The target was a non-heme iron oxygenase ferredoxin subunit from a Gemmatimonadota bacterium.

Target sequence: MRLWRSSEVSRSRAAGSQSSRVRVASADEIPPDTLRAVATDVGPVVLVNLDGDIYALEDRCSHQDYPLSAGEVEDGEVECAFHGARFDVCTGRATQLPAVVPVRTFPVEVQGGEVFIRLD

Starting nanobody, numbered sequentially along the chain: QVQLVESGGGLVQAGGSLRLSCAASGFNFEILKMAWYRQAPGKEREWVAAINLILDKTRYADSVKGRFTISRDNAKNTVYLQMNSLKPEDTAVYYCNVLTLLPSFGTEDYWGQGTQVTVSA

Co-folded model of the target and the binder:
């Protein structure tokens, strides 16, 4: 268990950036090792539950524009349903051909069972 | 019109079996995934099982593994949930969920009206 208080860093940077987050789902809506597409003002985002931790990626395979939410999660990677491209869930990096370009990721915060992401 | 018709629910004794069906009809769209959810009175809707129709992969909630099997019949555009060794805690309304691929490469979910499963002790 952590025993110290919040960092002094919060005094300058965190406040402004914290206000830009958007609530996109309840965490209960995303079972472990599944994917869920959500609509946002910047386009579709896929939420991925990897071992109880929620990640967010652009819901578009960088190889072709098919939605990643049509695929599956396996071994910490999302597999595109249509051409076998794979991406690291945590970083968005392309990990299997034909993908070579990463997909965008979004910072995620889970608070009170609600999933928030930052779109900027 | 897009239609999802669930059937196969009913009353059964503990230890018995039921087979649920979800028939998708009336559509010019590609179905990517089908899933079963359930909701017991006073509880949140919970995921039960899913099949990815493109990758041919199935997944199950821990509470139903080894007892339930999701399958499909491509000739009838229908997905089934075979439920064996039923327990009273399986009592719920079971809902079919379908994820489709739109021409825009977006996705859209559709939900059925639900079918009641009641398992008596």
């Amino acid at each position: 268990m952590r025993l110290w208080r919040s960092s002094e860093v919060s005094r300058s940077r965190a406040a402004g950036s914290q206000s830009s987050r958007v609530r996109v789902a309840s965490a209960d809506e995303i079972p472990p090792d599944t994917l869920r597409a959500v609509a946002t003002d910047v386009g579709p985002v896929v939420l991925v539950n990897l071992d109880g931790d929620i990640y967010a990626l652009e819901d578009r395979c960088s190889h072709q524009d098919y939605p990643l939410s049509a695929g599956e999660v396996e071994d910490g990677e999302v597999e595109c349903a249509f051409h076998g491209a794979r991406f690291d869930v945590c970083t968005g990096r392309a990990t299997q051909l034909p993908a070579v370009v990463p997909v965008r990721t979004f910072p995620v915060e889970v608070q009170g069972g609600e999933v928030f992401i930052r779109l900027d | 019109q897009v239609q999802l018709v669930e059937s196969g629910g009913g009353l059964v004794q503990a230890g018995g079996s039921l087979r649920l069906s979800c028939a998708a009809s009336g559509f010019n769209f590609e179905i990517l995934k089908m899933a079963w959810y359930r909701q017991a009175p006073g509880k949140e809707r919970e995921w039960v099982a899913a099949i990815n129709l493109i990758l041919d992969k199935t997944r199950y909630a821990d509470s139903v593994k080894g007892r339930f099997t999701i399958s499909r019949d491509n000739a009838k555009n229908t997905v089934y949930l075979q439920m064996n060794s039923l327990k009273p805690e399986d009592t719920a309304v079971y809902y079919c969920n379908v994820l489709t691929l739109l021409p825009s490469f977006g996705t859209e979910d559709y939900w059925g009206q639900g079918t009641q499963v009641t398992v008596s002790a």

All structures and binding effects here are model predictions, and experiments might show something different.

The first variant, Leu32Val/Lys57Arg/Phe105Met, was predicted to stabilize the complex relative to the starting design. In CDR1, Leu32 had touched the target's Ala70 and Phe82, whereas the shorter valine reached only Ala70. In CDR2, Arg57 kept the lysine's salt bridges to target Glu74 and Glu79, stayed close to the like-charged target Arg86, and gave up a side-on contact with target Glu72. In CDR3, Met105 lay against the target's Asp65 and Tyr66, as the phenylalanine had. Elsewhere, binder Ile54 gained contact with target Phe82, and binder Thr107 formed a hydrogen bond to target Ser69. The gain could not be assigned to any one edit, and all three were carried forward.

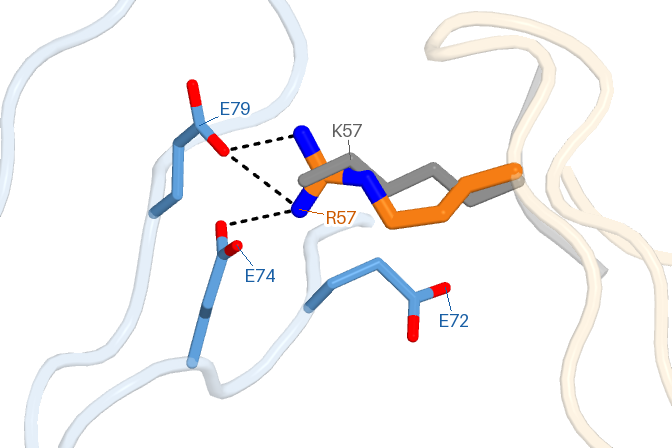
Lys57Arg beside target Glu72, Glu74 and Glu79, with the old side chain in gray, the new one in orange and target residues in blue. These views use one predicted model apiece and draw its polar contacts as dashes; the description keeps to bonds found in a majority of the models.

With Lys33Ile/Leu55Tyr/Arg57Tyr, predicted affinity was far lower than for the best design so far, and the nanobody could not be placed reliably on the target. Lys33 in CDR1 had hydrogen-bonded to the backbone of target Ser69 and Gly71, touched Ala70 and formed a salt bridge with Glu72. An isoleucine side chain can make none of those polar bonds. In CDR2, tyrosines replaced both Arg57 and Leu55, which had rested on the target's Gly71, Glu72 and Ala81. Removing two positive charges opposite an acidic surface was a plausible cause, though the added bulk at position 55 may have mattered too.

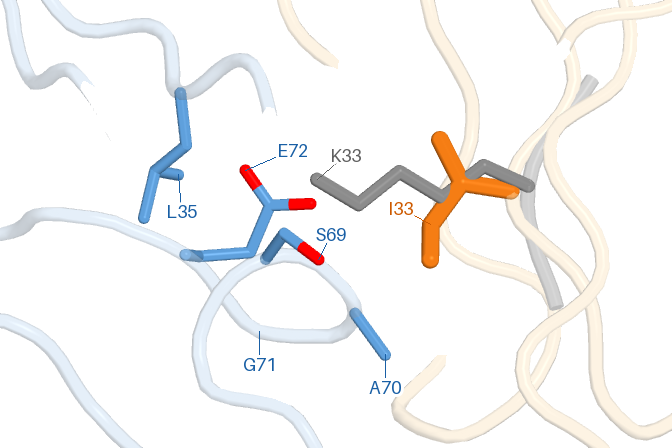
Lys33Ile, with the variant laid onto the earlier design's pose, near target Leu35, Ser69, Ala70, Gly71 and Glu72.

Leu101Trp, in CDR3, was predicted to be strongly deleterious. The leucine had sat against a hydrophobic group of target loop residues, Tyr66, Pro67 and Phe82, and the tryptophan retained only Pro67. Binder Val32 also lost target Ala70, and binder Met105 lost target Tyr66. The indole was probably too large for the space the leucine filled, disturbing neighboring contacts as well as its own.

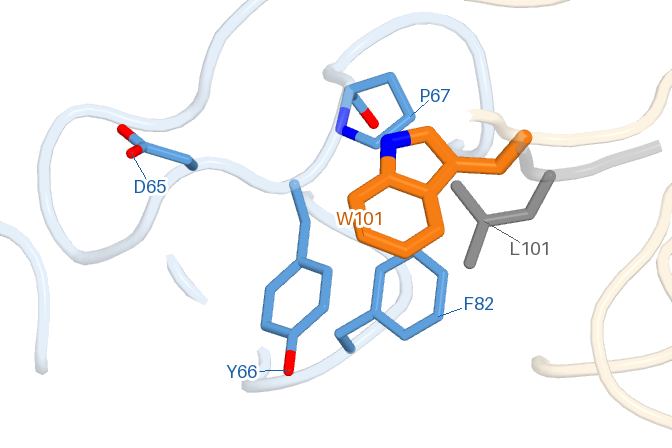
Leu101Trp with target Asp65, Tyr66, Pro67 and Phe82.

The CDR2 edit Ile54Val was predicted to be neutral. Valine touched the target's Ala81 and Phe82 just as isoleucine had, and binder Trp47 in the framework picked up a contact with target Thr34. Either branched hydrophobic side chain seemed sufficient for this patch. With no clear gain, the best design so far kept Ile54.

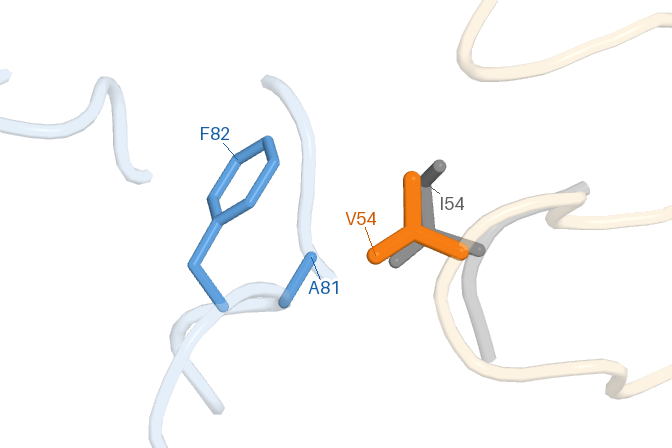
Ile54Val next to target Ala81 and Phe82.

Predicted affinity was lower for Thr107Tyr. The CDR3 threonine had touched target Pro67 and hydrogen-bonded to Ser69, while the tyrosine lay instead against target Ala37 and Pro44. Binder Leu101 lost the target's Tyr66 and Pro67 while gaining Ala70, and binder Val32 lost Ala70. There were some gains in CDR2, where Asn52 bonded to the backbone of target Gly71 and Arg57 touched target Glu72. These apparently did not make up for giving up a short polar anchor and the hydrophobic contacts around it, and the edit was dropped.

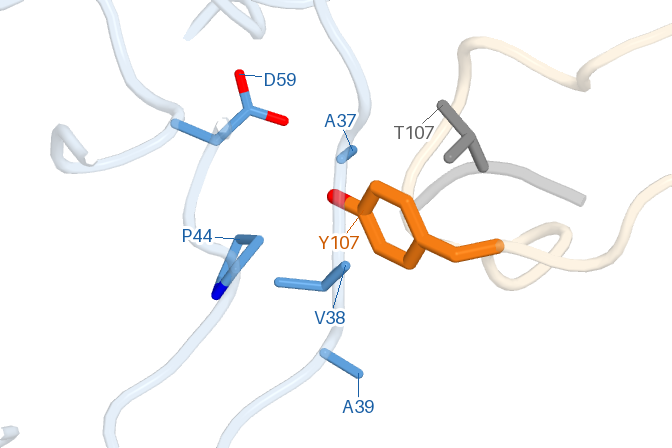
Thr107Tyr, with the old binder laid onto the new pose, among target Ala37, Val38, Ala39, Pro44 and Asp59.

Leu55Phe was predicted to destabilize the complex greatly. Locally it looked harmless: the ring kept the leucine's contacts with target Gly71, Glu72 and Ala81 and added Glu79. Binder Asn52 again gained a bond to the target's Gly71 backbone, and binder Arg57 touched target Glu72 and no longer sat near Arg86. However, the salt bridges from binder Lys33 to target Glu72 and from binder Arg57 to target Glu79 both disappeared. The larger ring may have crowded these glutamates, buying extra nonpolar contact at the expense of ion pairs.

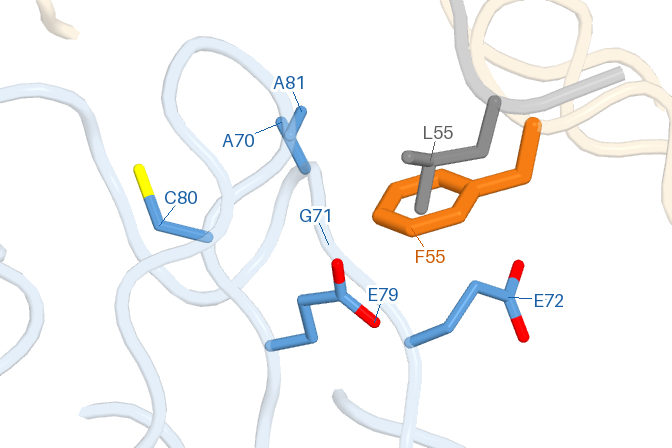
Leu55Phe with target Ala70, Gly71, Glu72, Glu79, Cys80 and Ala81.

Gly106Thr was predicted to be beneficial. Glycine at this CDR3 position had only grazed target Pro67, whereas threonine made contact with Pro44 on a target strand, with no loss seen elsewhere in the interface. A modest side chain thus reached an unused nonpolar surface, and replacing glycine may also have made the loop less flexible. This variant became the best design so far, and Thr106 was carried forward.

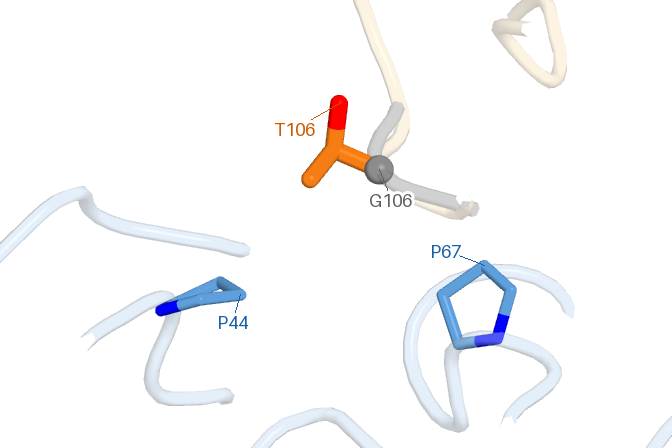
Gly106Thr with target Pro44 and Pro67.

For Leu55Pro/Leu101His/Asp109Glu, predicted affinity fell steeply, and no dependable binding arrangement emerged. Both binder leucines had been well engaged, Leu55 with target Gly71, Glu72 and Ala81, and Leu101 with target Tyr66, Pro67 and Phe82. Proline restricts the backbone, and histidine is more polar than leucine, so either could have spoiled its site. Asp109 in CDR3 had only brushed target Arg36, making its conservative replacement a less likely cause, although the three effects could not be separated.

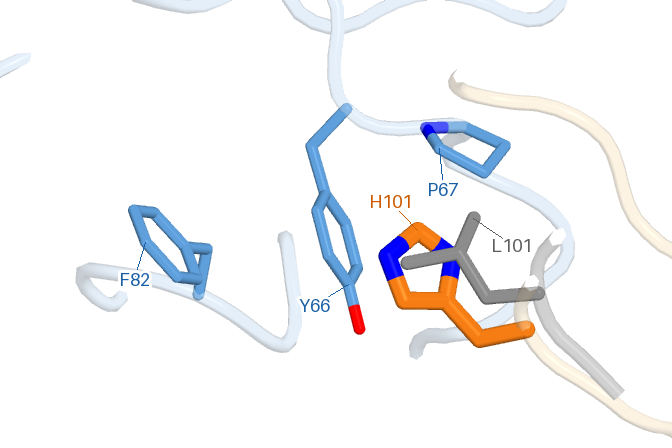
Leu101His with target Tyr66, Pro67 and Phe82.

Leu101Trp, now made in the design carrying Thr106, was predicted to destabilize the complex severely. This time the nanobody shifted on the target. The tryptophan kept target Pro67, exchanged Tyr66 and Phe82 for Ser69 and Ala70, and hydrogen-bonded to Ser69. Binder Thr107 gained a bond to the backbone of target Ala37, and binder Glu44 moved away from the like-charged target Asp28. Against this, binder Val32 lost target Ala70 and binder Trp47 lost target Pro31. In both backgrounds tryptophan gave up the target's two aromatic residues, which supported the view that it did not fit the leucine's place.

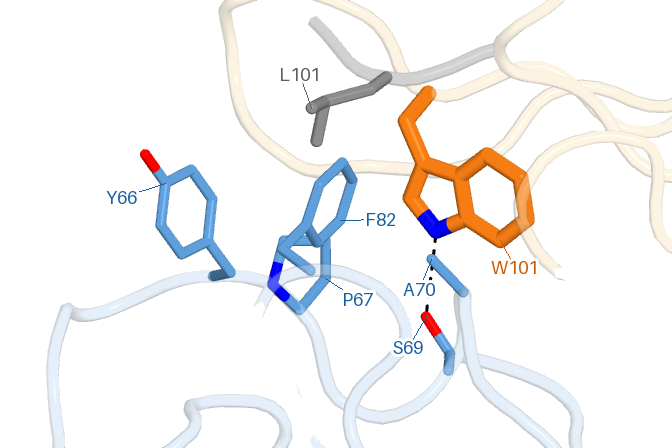
Leu101Trp with target Tyr66, Pro67, Ser69, Ala70 and Phe82.

Leu55Asn alone was predicted to be highly deleterious, leaving the nanobody without a well-defined position on the target. Asparagine is close to leucine in size, but its polar amide is a poor substitute for a hydrocarbon surface lying over target Gly71, Ala81 and the side chain of Glu72. Taken with the phenylalanine result, this suggested that binder position 55 needed both nonpolar character and a leucine-like shape.

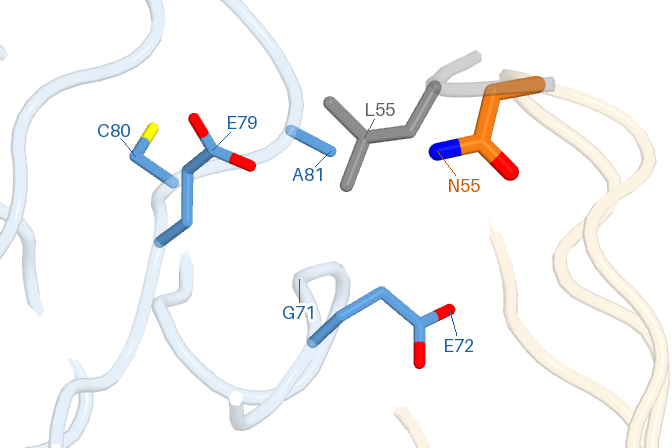
Leu55Asn near target Gly71, Glu72, Glu79, Cys80 and Ala81.

Asn28Thr left predicted affinity essentially unchanged. Neither side chain at this CDR1 position made lasting contact with the target, so there was little to gain or lose directly. Binder Tyr37 in the framework picked up a contact with target Pro31, without evident benefit, and the edit was not kept.

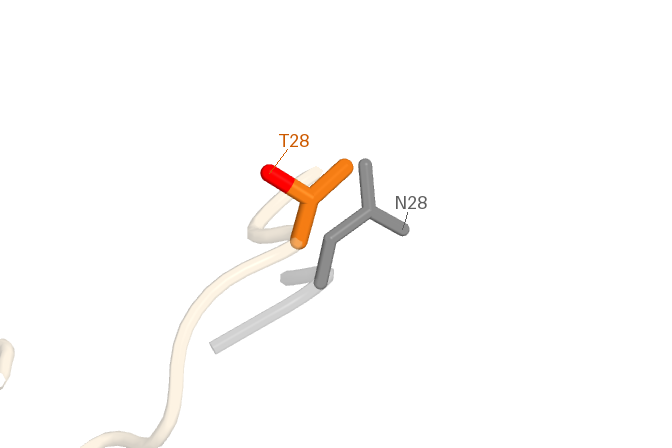
Asn28Thr, with no target residue close enough to be drawn.

Arg57His was also predicted to be neutral. The histidine gave up the arginine's salt bridges to target Glu74 and Glu79 and only skimmed Glu72 and Glu79, but it also removed a full positive charge from beside target Arg86. Binder Lys33 lost its bond to the target's Ser69 backbone and its contact with Ala70. In the framework, Tyr37 gained target Pro31 and Thr34, Trp47 gained target Asp33, and Glu44 moved away from target Asp28. Relief of repulsion and the new framework contacts may have offset the losses, so the salt bridges at position 57 appeared dispensable. The best design so far retained arginine.

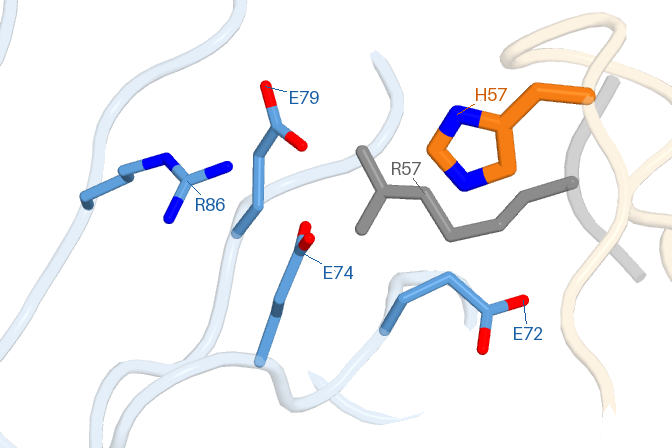
Arg57His with target Glu72, Glu74, Glu79 and Arg86.

A large drop in predicted affinity followed Asn52Lys, for which no trustworthy complex was obtained. The CDR2 asparagine had hydrogen-bonded to the backbone of target Ala70 and to Glu72, while also lying against that glutamate. A lysine might seem attractive beside an acid, but it is longer and cannot reproduce the amide's bonding geometry, and binder Lys33 and Arg59 already paired with target Glu72. Exact fit probably mattered more here than additional charge.

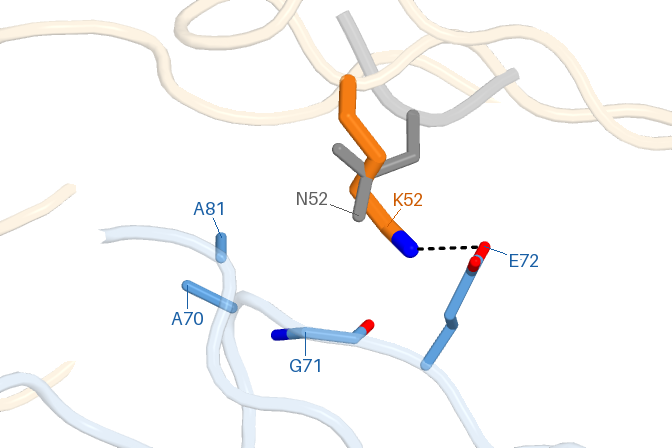
Asn52Lys near target Ala70, Gly71, Glu72 and Ala81.

The CDR3 combination Leu99Tyr/Leu101Ile/Asp109Arg was predicted to destabilize the complex. Leu99 had been only loosely near target Ser69 and Ala70, and tyrosine made firmer contact with Ser69. Ile101 kept target Pro67 and gained Ala70, but lost Tyr66 and Phe82. Arg109 came up against target Arg36, putting two positive charges together where there had been a marginal contact with an aspartate. Both that repulsion and the lost aromatic contacts were reasonable explanations, and none of the edits was retained.

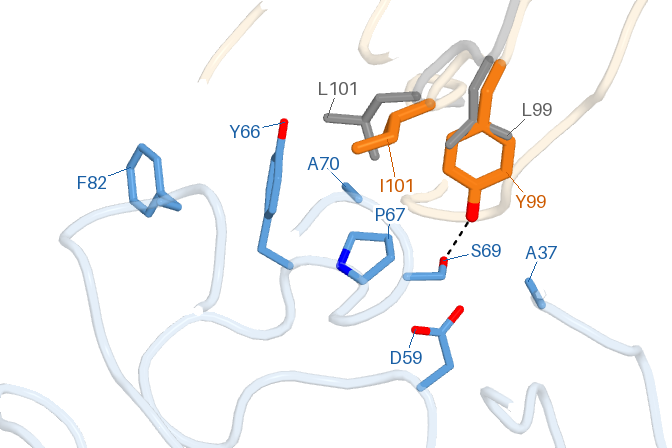
Leu101Ile and Leu99Tyr with target Ala37, Asp59, Tyr66, Pro67, Ser69, Ala70 and Phe82.

Val32Gly/Ile54Val/Leu55His gave much lower predicted affinity, and the nanobody's placement was too uncertain to interpret. Glycine removed the side chain that had touched target Ala70, and histidine put a polar ring where leucine had covered target Gly71, Glu72 and Ala81. Ile54Val, facing target Ala81 and Phe82, had been neutral by itself in an earlier background. Suspicion therefore fell on the other two edits, especially given the sensitivity of binder position 55.

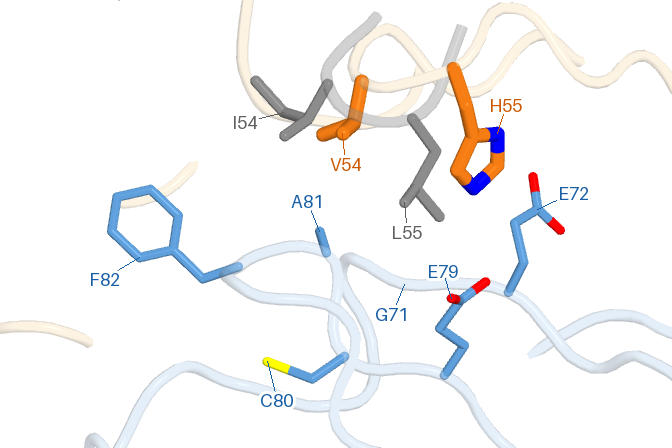
Leu55His and Ile54Val near target Gly71, Glu72, Glu79, Cys80, Ala81 and Phe82.

Thr107Gly was predicted to be very deleterious. In the best design so far, the threonine touched target Pro67 and Ala70 and hydrogen-bonded to Ser69. Glycine maintained no contact with the target, and neighboring binder Thr106 lost its hold on target Pro44. Thr107 therefore seemed both to anchor CDR3 and to position its neighbor, a role that neither glycine nor the much larger tyrosine could fill.

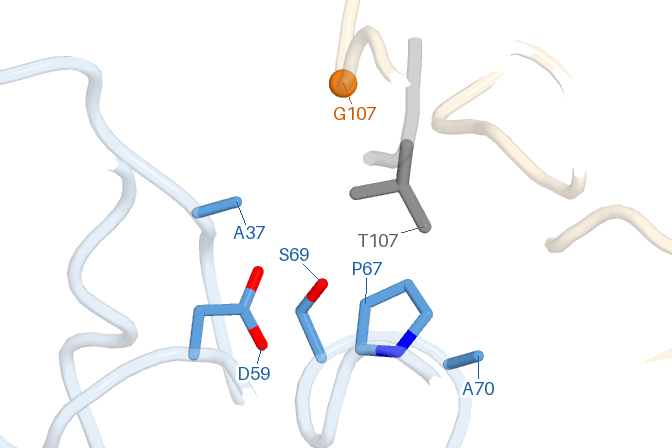
Thr107Gly with target Ala37, Asp59, Pro67, Ser69 and Ala70.

The best design overall was Leu32Val/Lys57Arg/Phe105Met/Gly106Thr. Its predicted affinity was higher than that of the starting nanobody, and its interface was modelled with moderate confidence.

Final sequence: QVQLVESGGGLVQAGGSLRLSCAASGFNFEIVKMAWYRQAPGKEREWVAAINLILDRTRYADSVKGRFTISRDNAKNTVYLQMNSLKPEDTAVYYCNVLTLLPSMTTEDYWGQGTQVTVSA

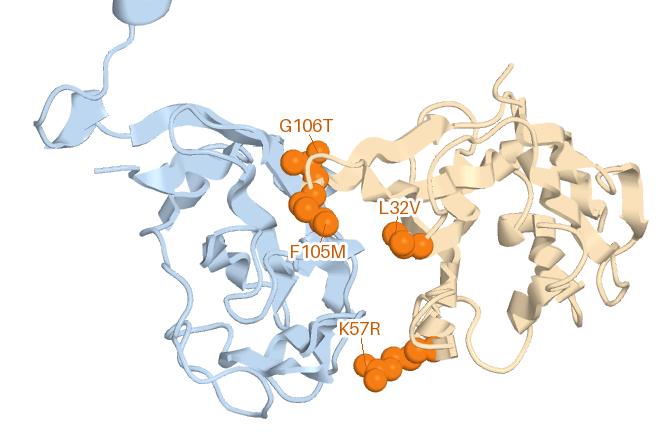
The whole final complex, with the target in pale blue, the binder in pale orange and side chains that differ from the start as orange spheres.

The predictions favored a binder that fitted closely along the target's stretch from Tyr66 to Glu72 and onto neighboring Ala81 and Phe82. Around target Glu72 and the backbone of Ser69 to Gly71, this meant a short amide at binder position 52, supported by Lys33 and Arg59, although neither of those basic residues was edited alone. Leucine was preferred at position 55, over target Gly71 and Ala81, and at position 101, against target Tyr66, Pro67 and Phe82. Position 107 favored a small side chain able to hydrogen-bond to target Ser69, and threonine at 106 added useful contact with target Pro44. There was more freedom at binder position 54, which accepted isoleucine or valine, at 57, which accepted arginine or histidine, and at the non-contacting position 28.

The predictions argued against large aromatics at binder positions 55, 101 and 107, a polar residue at 55, lysine at 52 and glycine at 107. Less certainly, they also disfavored a positive charge facing target Arg36. New contacts were of little value when they displaced the existing salt bridges to target Glu72 or the close fit around target Pro67.